# Side-chain replacements in an antibody Fv designed against RrmJ/FtsJ

The starting design is an antibody Fv modelled against the ribosomal RNA methyltransferase RrmJ/FtsJ of an unclassified Desulfotomaculum, or possibly one domain of it. Everything said here about structure and binding comes from computational prediction rather than measurement. Residues are numbered sequentially along each chain.

Target: MINIFLDDLREPPEDFVLVKTVEECIEKLKNNQVDILSLDYDLGNGQLTGYDLVKWLVSNHLYPNVIILHSMSRSGRESMLALLEANKPGRVRVLNRGRVY

Starting design: VH: DVQLQESGPSLVKPSQTLSLTCSVTGDSITNGLWSWIRKFPGNRLEYMGYVRSSENSKYNPSLKSRISITRDTSKNQYYLDLNSVTTEDTATYYCANGALDYWGQGTLVTVSA VL: DIVLTQSPATLSVTPGNSVSLSCRASQSDIFMVHWYQQKSHESPRLLIKYASRRASGIPSRFRGRGRGTRFRLSINSVETEDFGMYFCQQSQNLLATFGGGTKLEIK

The two are predicted to dock like this:
């Protein structure tokens, strides 16, 4: 089981695998059992966003155990949170780091 | 690296059930998705479906009433059952991992009276 | 279902020349498109992932491009080992689909 940190700029926390794009994140999700997925919203110019990843998770019913929304974008976090809370199974926990504390 | 190998009969009679095994080494089948694909005469590929740990299998709608994909984590194996076969099910059957970057060698199954 | 339509069905080419293969998706905003090569009596081999990223060990003469509904695989200076079948595949949905294939054959 692995933990994934989706971010184009920041270094990952200890024991997290860094991916910088939605496509790389999806590849990891398809080939691994994922415990924690920590998401940024803005992944750089011309790239898909963390919201695009959340849409993909919802449409394919492929969830980690825990999703952390670590983006500094308030509107990005709110969009991702709303979509996840409307669709996720009850076993999946979502933590909004910018709002939970 | 992940290795996958298909096993099972090479000849099945019409109306019978085609049953295949995929044996996986180099990874646990609890990690991610595990797939079955077939290639028909004429080189058309069809994705048949997948199994994943702790959740239901998903199947190609064209096969939905006839197909079952199951697993045995203690043997690190997963299985294909295709019911009520016809000659149109004659194909080479492959197992593959979730990202479809590791494939078995394939096994030809002929459906013939 | 996302339908992938490949064209042409067959390409005849003299080694050393370049070719381009087409894959068109029935749905817009597709970003999880991949390309496979399959030679006779072999399993499919992943060439290109995410439309444009070469898989490990794939020669640079293979290039992919595209986004949305239109995807292309280019093979620059075709070598004799390149003849065989080429398939596009989508994983936008976990239930993948494949294109009908393009046969690359010697002219």
């Amino acid at each position: 089981m692995i933990n994934i940190f989706l971010d184009d700029l920041r270094e990952p926390p200890e024991d997290f695998v860094l991916v910088k794009t939605v496509e790389e994140c999806i590849e990891k999700l398809k080939n691994n059992q994922v415990d924690i997925l920590s998401l940024d919203y803005d992944l750089g110019n011309g790239q898909l966003t963390g919201y695009d990843l959340v849409k993909w998770l919802v449409s394919n019913h492929l969830y980690p155990n825990v999703i952390i929304l670590h983006s500094m974008s308030r509107s990005g976090r709110e969009s991702m949170l709303a979509l996840l809370e409307a669709n996720k199974p009850g076993r999946v926990r979502v933590l909004n780091r910018g709002r939970v504390y | 690296d992940v290795q996958l190998q298909e096993s099972g009969p090479s000849l099945v009679k019409p109306s019978q059930t085609l049953s295949l095994t995929c044996s996986v080494t180099g990874d646990s089948i609890t990690n991610g998705l595990w797939s079955w694909i077939r290639k028909f005469p004429g080189n058309r590929l069809e994705y048949m479906g997948y199994v994943r740990s702790s959740e239901n299998s998903k199947y190609n709608p064209s096969l939905k009433s006839r197909i079952s994909i199951t697993r045995d984590t203690s043997k690190n194996q997963y299985y294909l059952d295709l019911n009520s076969v016809t000659t149109e099910d004659t194909a080479t059957y492959y197992c593959a991992n979730g990202a479809l970057d590791y494939w078995g060698q394939g096994t030809l199954v002929t459906v013939s009276a | 279902d996302i339908v992938l339509t490949q064209s042409p069905a067959t390409l005849s080419v003299t080694p050393g020349n370049s070719v381009s293969l087409s894959c068109r998706a029935s749905q817009s905003d597709i970003f999880m498109v991949h390309w496979y090569q399959q030679k006779s009596h072999e399993s499919p081999r992943l060439l290109i992932k995410y439309a444009s990223r070469r898989a490990s060990g794939i020669p640079s003469r293979f290039r992919g491009r595209g986004r949305g509904t239109r995807f292309r695989l280019s093979i620059n200076s075709v070598e004799t080992e390149d003849f065989g079948m080429y398939f596009c595949q989508q994983s936008q949905n976990l239930l993948a689909t494949f294109g009908g294939g393009t046969k690359l054959e010697i002219k």

The Fv sits against the target's helical stretches around E23–N31 and W56–N60. Light-chain F31, M32 and Y50 cover the area around target E23 and I26, while light-chain K49 and R53 form salt bridges with target E27 and E24, respectively. Light-chain CDR-L3 reaches target K30, W56, N60 and L62. Heavy-chain L33 and A99 hydrogen-bond through their backbones to target K30 and N31.

Each variant is built on, and compared with, the best design so far.

## 1. Light-chain F31I and Y50R

Light-chain F31 packs against target V22, E23, I26 and L48, and light-chain Y50 lies against and hydrogen-bonds to target E23 and E27. Variant F31I/Y50R behaves in the model much like the starting design, which is retained.

I31 makes no lasting contact, but neighbouring light-chain I30 now meets target L48 and D52. R50 rests on target E23 and E24 and forms a salt bridge with E27. These gains may offset the lost aromatic packing.

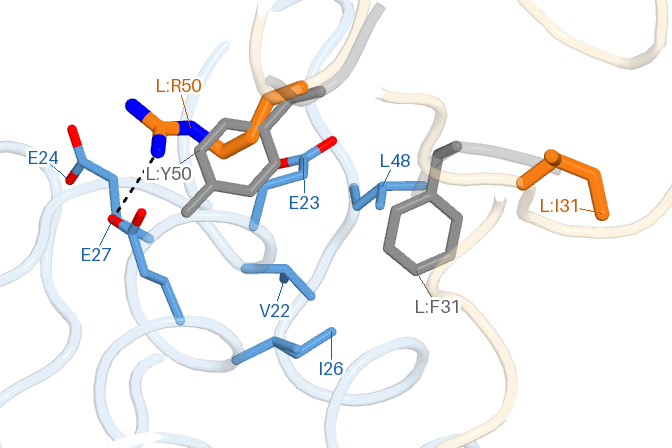
Light-chain Y50R and F31I near target E23, I26 and E27, with old side chains gray, new ones orange and target residues blue. In every panel, a dashed line is a polar contact in that particular model; only those that persist from model to model count as bonds in the text.

## 2. Heavy-chain G98L and light-chain F31W

Heavy-chain G98 grazes target K30 and N31, and light-chain F31 covers the patch around target I26. Owing to G98L and F31W together, the predicted complex weakens greatly.

No reliable binding pose emerges. Both replacements add bulk, so crowding at either site is plausible.

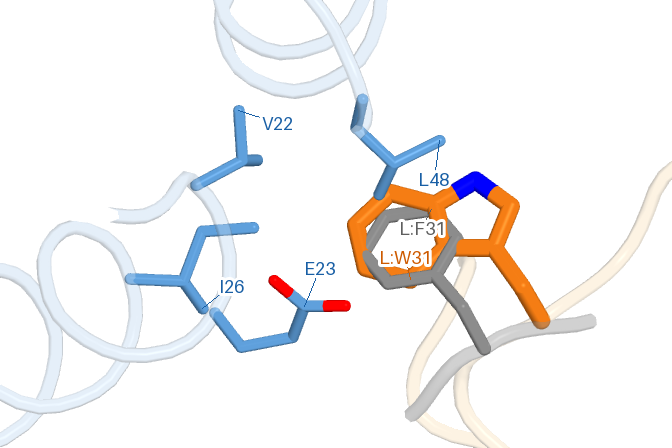
Light-chain F31W with target V22, E23, I26 and L48.

## 3. Heavy-chain T30H and N31Q

Heavy-chain T30 brushes target Q33, and heavy-chain N31 lightly contacts target N31, N32 and Q33. According to the prediction, the T30H/N31Q variant binds worse than the starting design.

H30 makes no stable contact, Q31 remains marginal, and the Fv shifts. New contacts form, including a salt bridge from light-chain R53 to target E23, but heavy-chain L33 and A99 lose their backbone hydrogen bonds, which may explain the decline.

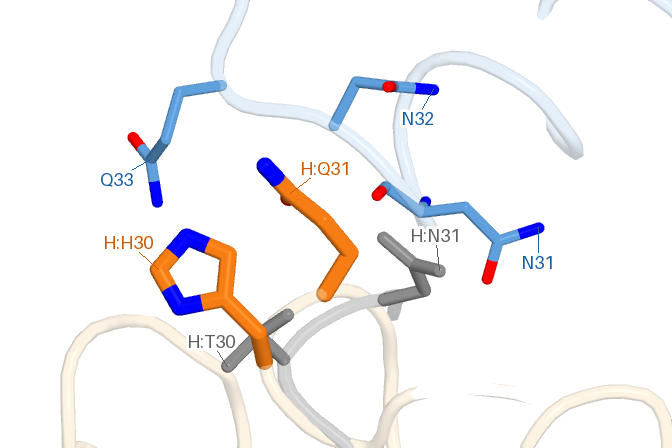
Heavy-chain N31Q and T30H near target N31, N32 and Q33, with the old binder overlaid on the new pose.

## 4. Heavy-chain N97S and light-chain K49Y

Heavy-chain N97 just reaches target N31, and light-chain K49, a framework residue, pairs with target E27. In predicted binding, the N97S/K49Y variant is impaired.

Neither new residue holds a target contact. The pose moves, and the backbone hydrogen bonds of heavy-chain L33 and A99 again disappear. A new salt bridge between light-chain D29 and target K55 apparently cannot make up for these losses and the missing charge beside E27.

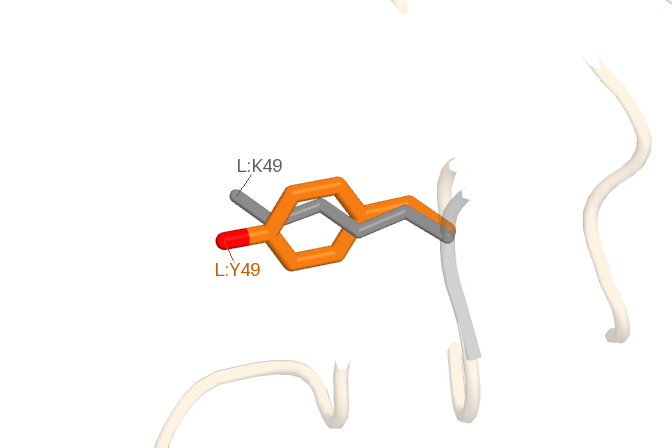
Light-chain K49Y, with the old binder overlaid on the new pose and no target residue close enough to draw.

## 5. Light-chain F31D and L94R

Light-chain F31 covers the largely nonpolar patch at target I26. Light-chain L94 nestles among target K30, W56, N60 and L62, with its backbone hydrogen-bonded to N60. The F31D/L94R pair is notable for sharply impairing predicted binding.

The model finds no dependable pose. Both replacements put charge where hydrophobic side chains packed, probably at a cost in desolvation.

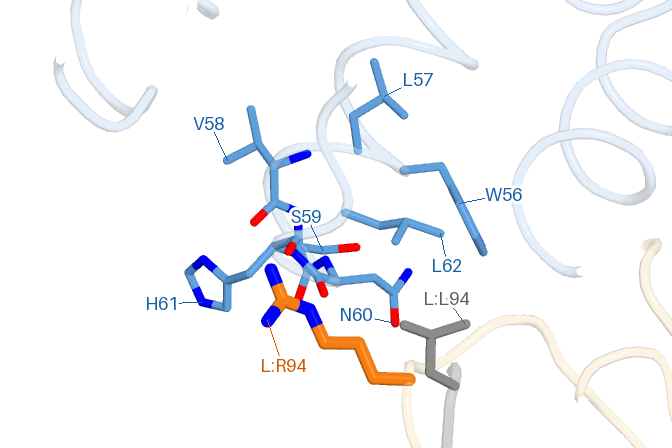
Light-chain L94R near target W56, N60 and L62, with the variant overlaid on the earlier design's pose.

## 6. Heavy-chain D27E and light-chain L94F

Heavy-chain D27 sits at the fringe of target N31, while light-chain L94 occupies the site between target K30 and L62. Variant D27E/L94F behaves in the model as a severely compromised binder.

Its placement on the target is uncertain. Phenylalanine preserves hydrophobicity, so its shape may be the problem, although D27E could also contribute.

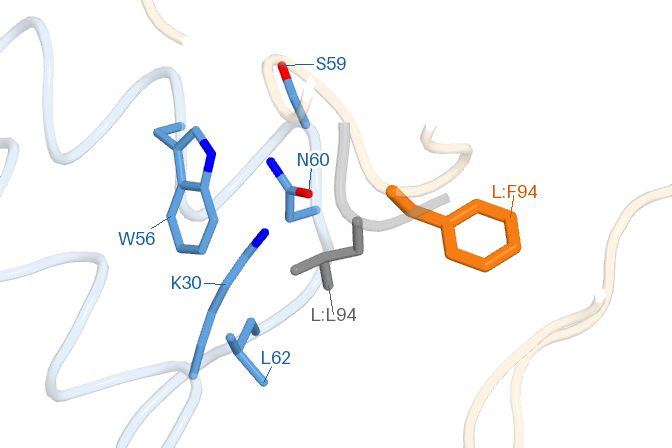
Light-chain L94F with target K30, W56, N60 and L62.

## 7. Heavy-chain L33F and D101Y

Heavy-chain L33 packs on target K30 and shares a backbone hydrogen bond with it, and heavy-chain D101 lies near the like-charged target E27. With L33F and D101Y, the modelled complex weakens.

Y101 trades the repulsion for a hydrogen bond to E27. F33 still packs on K30 but loses the backbone bond, as does heavy-chain A99 with target N31. These losses, along with reduced packing on target E23 and L62, seem to outweigh the electrostatic relief.

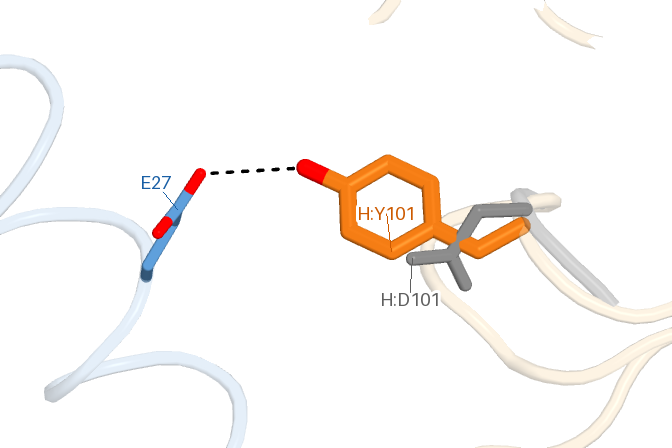
Heavy-chain D101Y beside target E27, with the old binder overlaid on the new pose.

## 8. Heavy-chain E55D and light-chain Y50N

Heavy-chain E55 has no lasting target contact, whereas light-chain Y50 lies across target E23 and E27. The prediction has the E55D/Y50N variant binding far worse than the starting design.

No convincing pose results. Y50N is the likelier cause, since asparagine offers neither a ring's broad surface nor arginine's reach and charge.

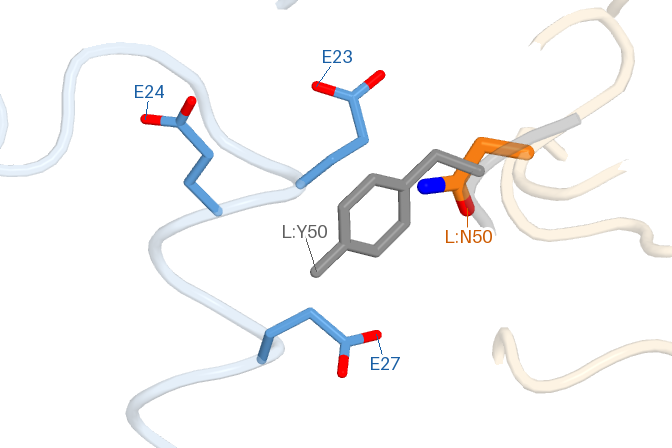
Light-chain Y50N with target E23, E24 and E27.

## 9. Heavy-chain R52A and light-chain L94Y

Heavy-chain R52 and light-chain L94 both touch target L62, and L94 also contacts target K30, W56 and N60. The R52A/L94Y variant is impaired in predicted binding.

A52 leaves the interface, and Y94 retains only its contacts with N60. Heavy-chain L33 takes up packing on L62, but light-chain F31 loses target V22 and I26. As with L94F, a ring may fit this site less well than leucine.

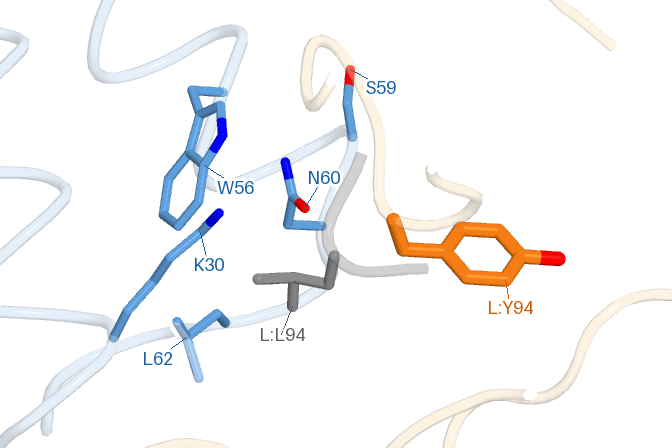
Light-chain L94Y with target K30, W56, N60 and L62.

## 10. Heavy-chain A99S and light-chain Y50F

Heavy-chain A99 hydrogen-bonds to target N31 through its backbone, and light-chain Y50 both packs on and hydrogen-bonds to target E23 and E27. The A99S/Y50F pair is of interest because it improves predicted binding, and both replacements are carried forward.

S99 keeps the backbone bond and adds a side-chain bond to N31. F50 loses tyrosine's hydrogen bonds but preserves its packing, suggesting that the ring matters more than the hydroxyl. Either replacement could account for the gain.

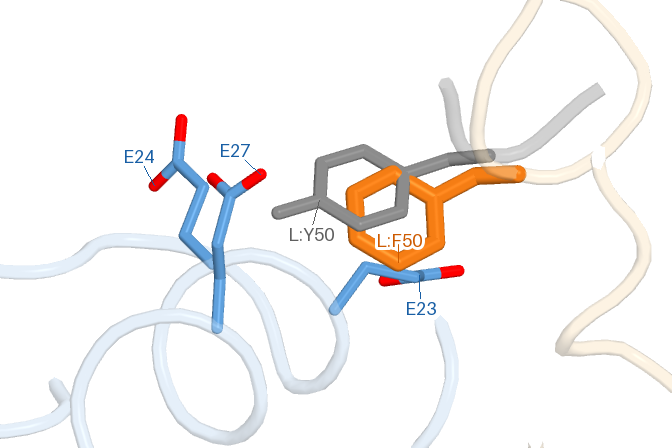
Light-chain Y50F with target E23, E24 and E27.

## 11. Heavy-chain S53P and light-chain K49Y

In the best design so far, heavy-chain S53 hydrogen-bonds to target Q33, and light-chain K49 pairs with target E27. Variant S53P/K49Y behaves computationally as a poorer binder.

P53, lacking a hydroxyl, only skims Q33, and Y49 again makes no stable contact. Heavy-chain S99 gains a hydrogen bond to E27, apparently too little to compensate. Both K49Y variants point to the salt bridge as useful, though neither isolates it.

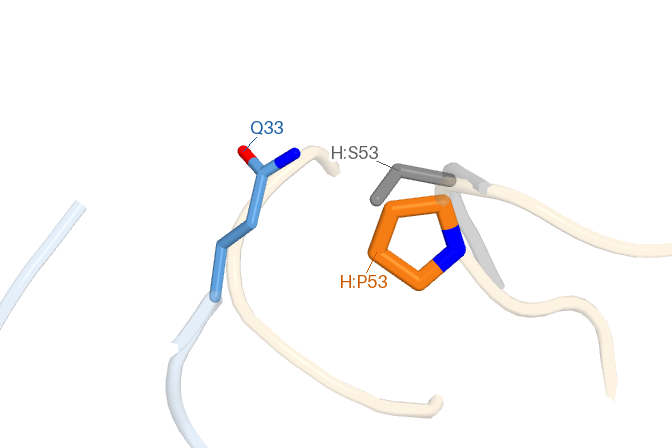
Heavy-chain S53P beside target Q33.

## 12. Heavy-chain R52N and light-chain Q92T

Heavy-chain R52 now packs on target L62 and hydrogen-bonds to the backbone of target H61. The backbone of light-chain Q92 bonds to target W56 and N60. Owing to R52N and Q92T, the predicted complex strengthens, and this becomes the best design so far.

N52 hardly reaches L62, T92 keeps only the bond to W56, and light-chain S91 gains a backbone bond to target K30. The contacts do not readily explain the improvement.

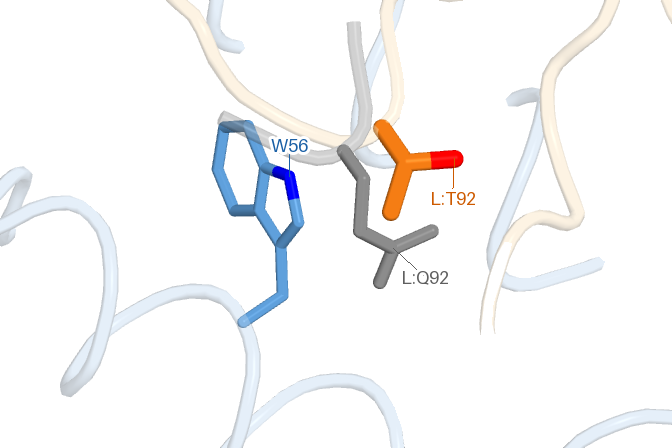
Light-chain Q92T beside target W56.

## 13. Heavy-chain S99T and light-chain F31R

Heavy-chain S99 hydrogen-bonds to target N31, and light-chain F31 now packs against target I26, L48 and W56. According to the prediction, the S99T/F31R variant binds much worse than the best design so far.

The model cannot place it with confidence. Arginine brings charge to a hydrophobic patch, and threonine's extra methyl group may crowd target N31.

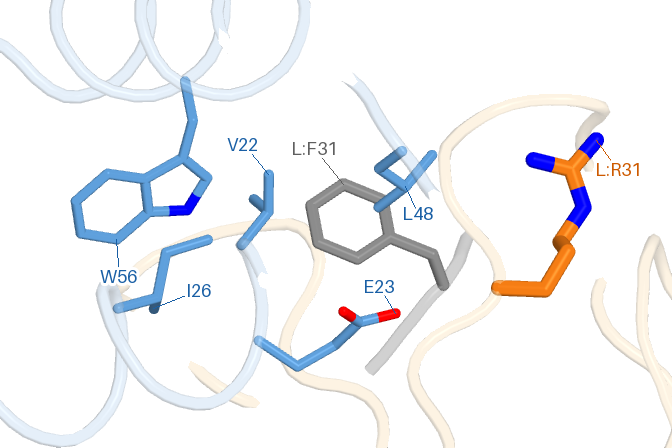
Light-chain F31R near target I26, L48 and W56, with the variant overlaid on the earlier design's pose.

## 14. Light-chain M32N and S91N

Light-chain M32 rests on target I26, and light-chain S91 hydrogen-bonds to target K30 through both backbone and side chain. In predicted binding, the M32N/S91N variant is heavily impaired.

N32 merely brushes target E23, and N91 only grazes target K30 and W56. Losing nonpolar cover on I26 together with the bonds to K30 probably explains the drop.

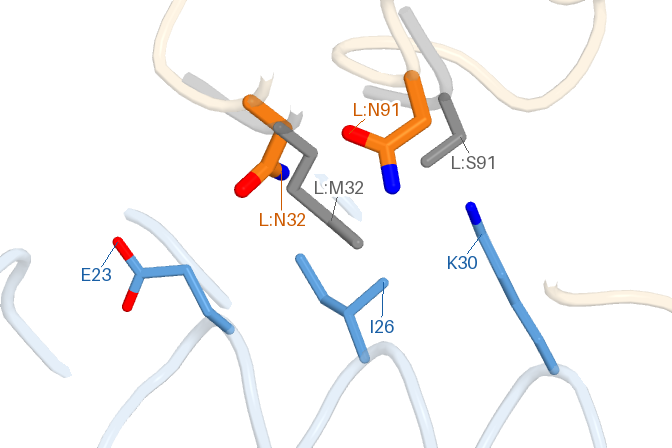
Light-chain M32N and S91N with target E23, I26 and K30.

## 15. Heavy-chain G32K and light-chain T92Y

Heavy-chain G32 lightly contacts target K30 through Q33, and the backbone of light-chain T92 bonds to target W56. The G32K/T92Y pair is notable for greatly reducing predicted binding.

K32 packs on target N31, while Y92 packs on W56 and adds a backbone bond to target N60. However, the Fv shifts, breaking the light-chain K49 salt bridge and the backbone bond of heavy-chain S99. The added bulk may displace the binder from these contacts.

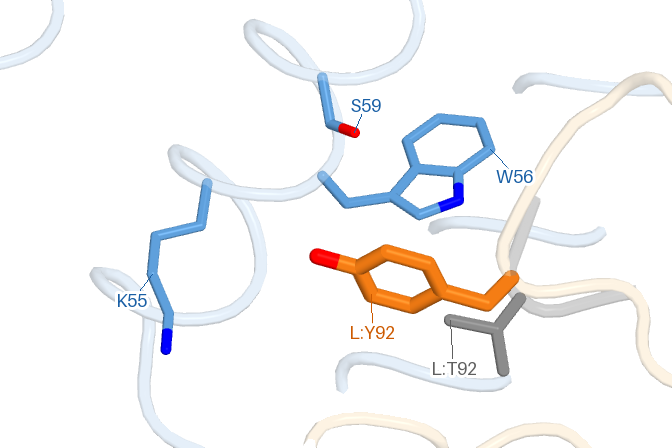
Light-chain T92Y with target K55, W56 and S59.

## 16. Heavy-chain E55G and light-chain M32L

Heavy-chain E55 makes no stable target contact, and light-chain M32 packs on target I26. Variant E55G/M32L behaves in the model as an improved binder, and both replacements are kept.

G55 stays clear of the target, while L32 packs on target E23, I26 and W56, although light-chain S91 loses its backbone bond to target K30. Leucine's broader packing is the likelier source of the gain, but an indirect effect of glycine remains possible.

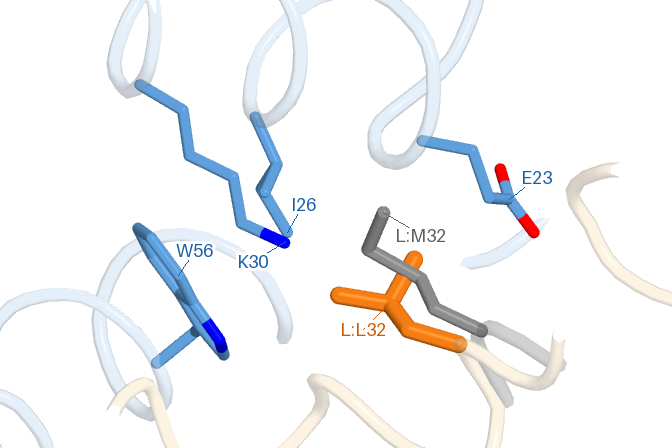
Light-chain M32L with target E23, I26, K30 and W56.

## The resulting design and what the target favors

The best design overall combines heavy-chain R52N, E55G and A99S with light-chain M32L, Y50F and Q92T. It is predicted to bind far better than the starting design, with a confidently modelled interface.

Final design: VH: DVQLQESGPSLVKPSQTLSLTCSVTGDSITNGLWSWIRKFPGNRLEYMGYVNSSGNSKYNPSLKSRISITRDTSKNQYYLDLNSVTTEDTATYYCANGSLDYWGQGTLVTVSA VL: DIVLTQSPATLSVTPGNSVSLSCRASQSDIFLVHWYQQKSHESPRLLIKFASRRASGIPSRFRGRGRGTRFRLSINSVETEDFGMYFCQQSTNLLATFGGGTKLEIK

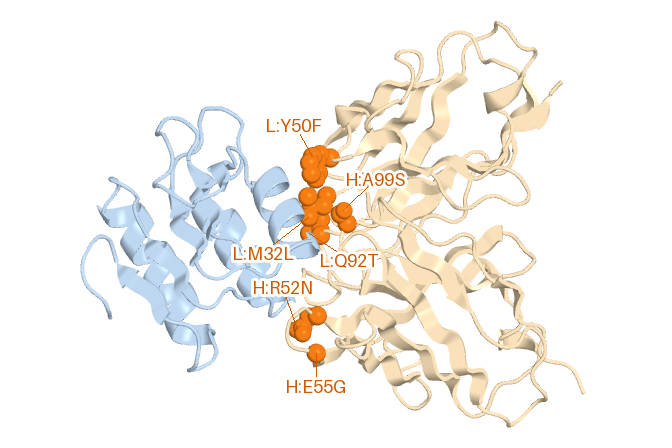
The whole final complex, with the target pale blue, the binder pale orange and side chains that differ from the start as orange spheres.

Because replacements come in pairs, preferences at single positions remain inferences. The predictions favor well-fitted hydrophobic side chains on the light chain: phenylalanine at 31 and leucine at 32 over target I26 and W56, and leucine at 94 among target K30, W56, N60 and L62. Target E23 and E27 suit a ring at light-chain 50, with arginine possibly tolerated, while light-chain K49 and R53 supply positive charge for target E27 and E24.

The models also favor small polar residues at light-chain 91 and heavy-chain 99, where serines hydrogen-bond to target K30 and N31, and intact backbone bonds from heavy-chain 33 and 99 and light-chain 92 and 94. They argue against charge at light-chain 31 or 94, rings at light-chain 94, asparagine at light-chain 32, 50 or 91, removal of light-chain K49, and bulky replacements for heavy-chain G32 or G98.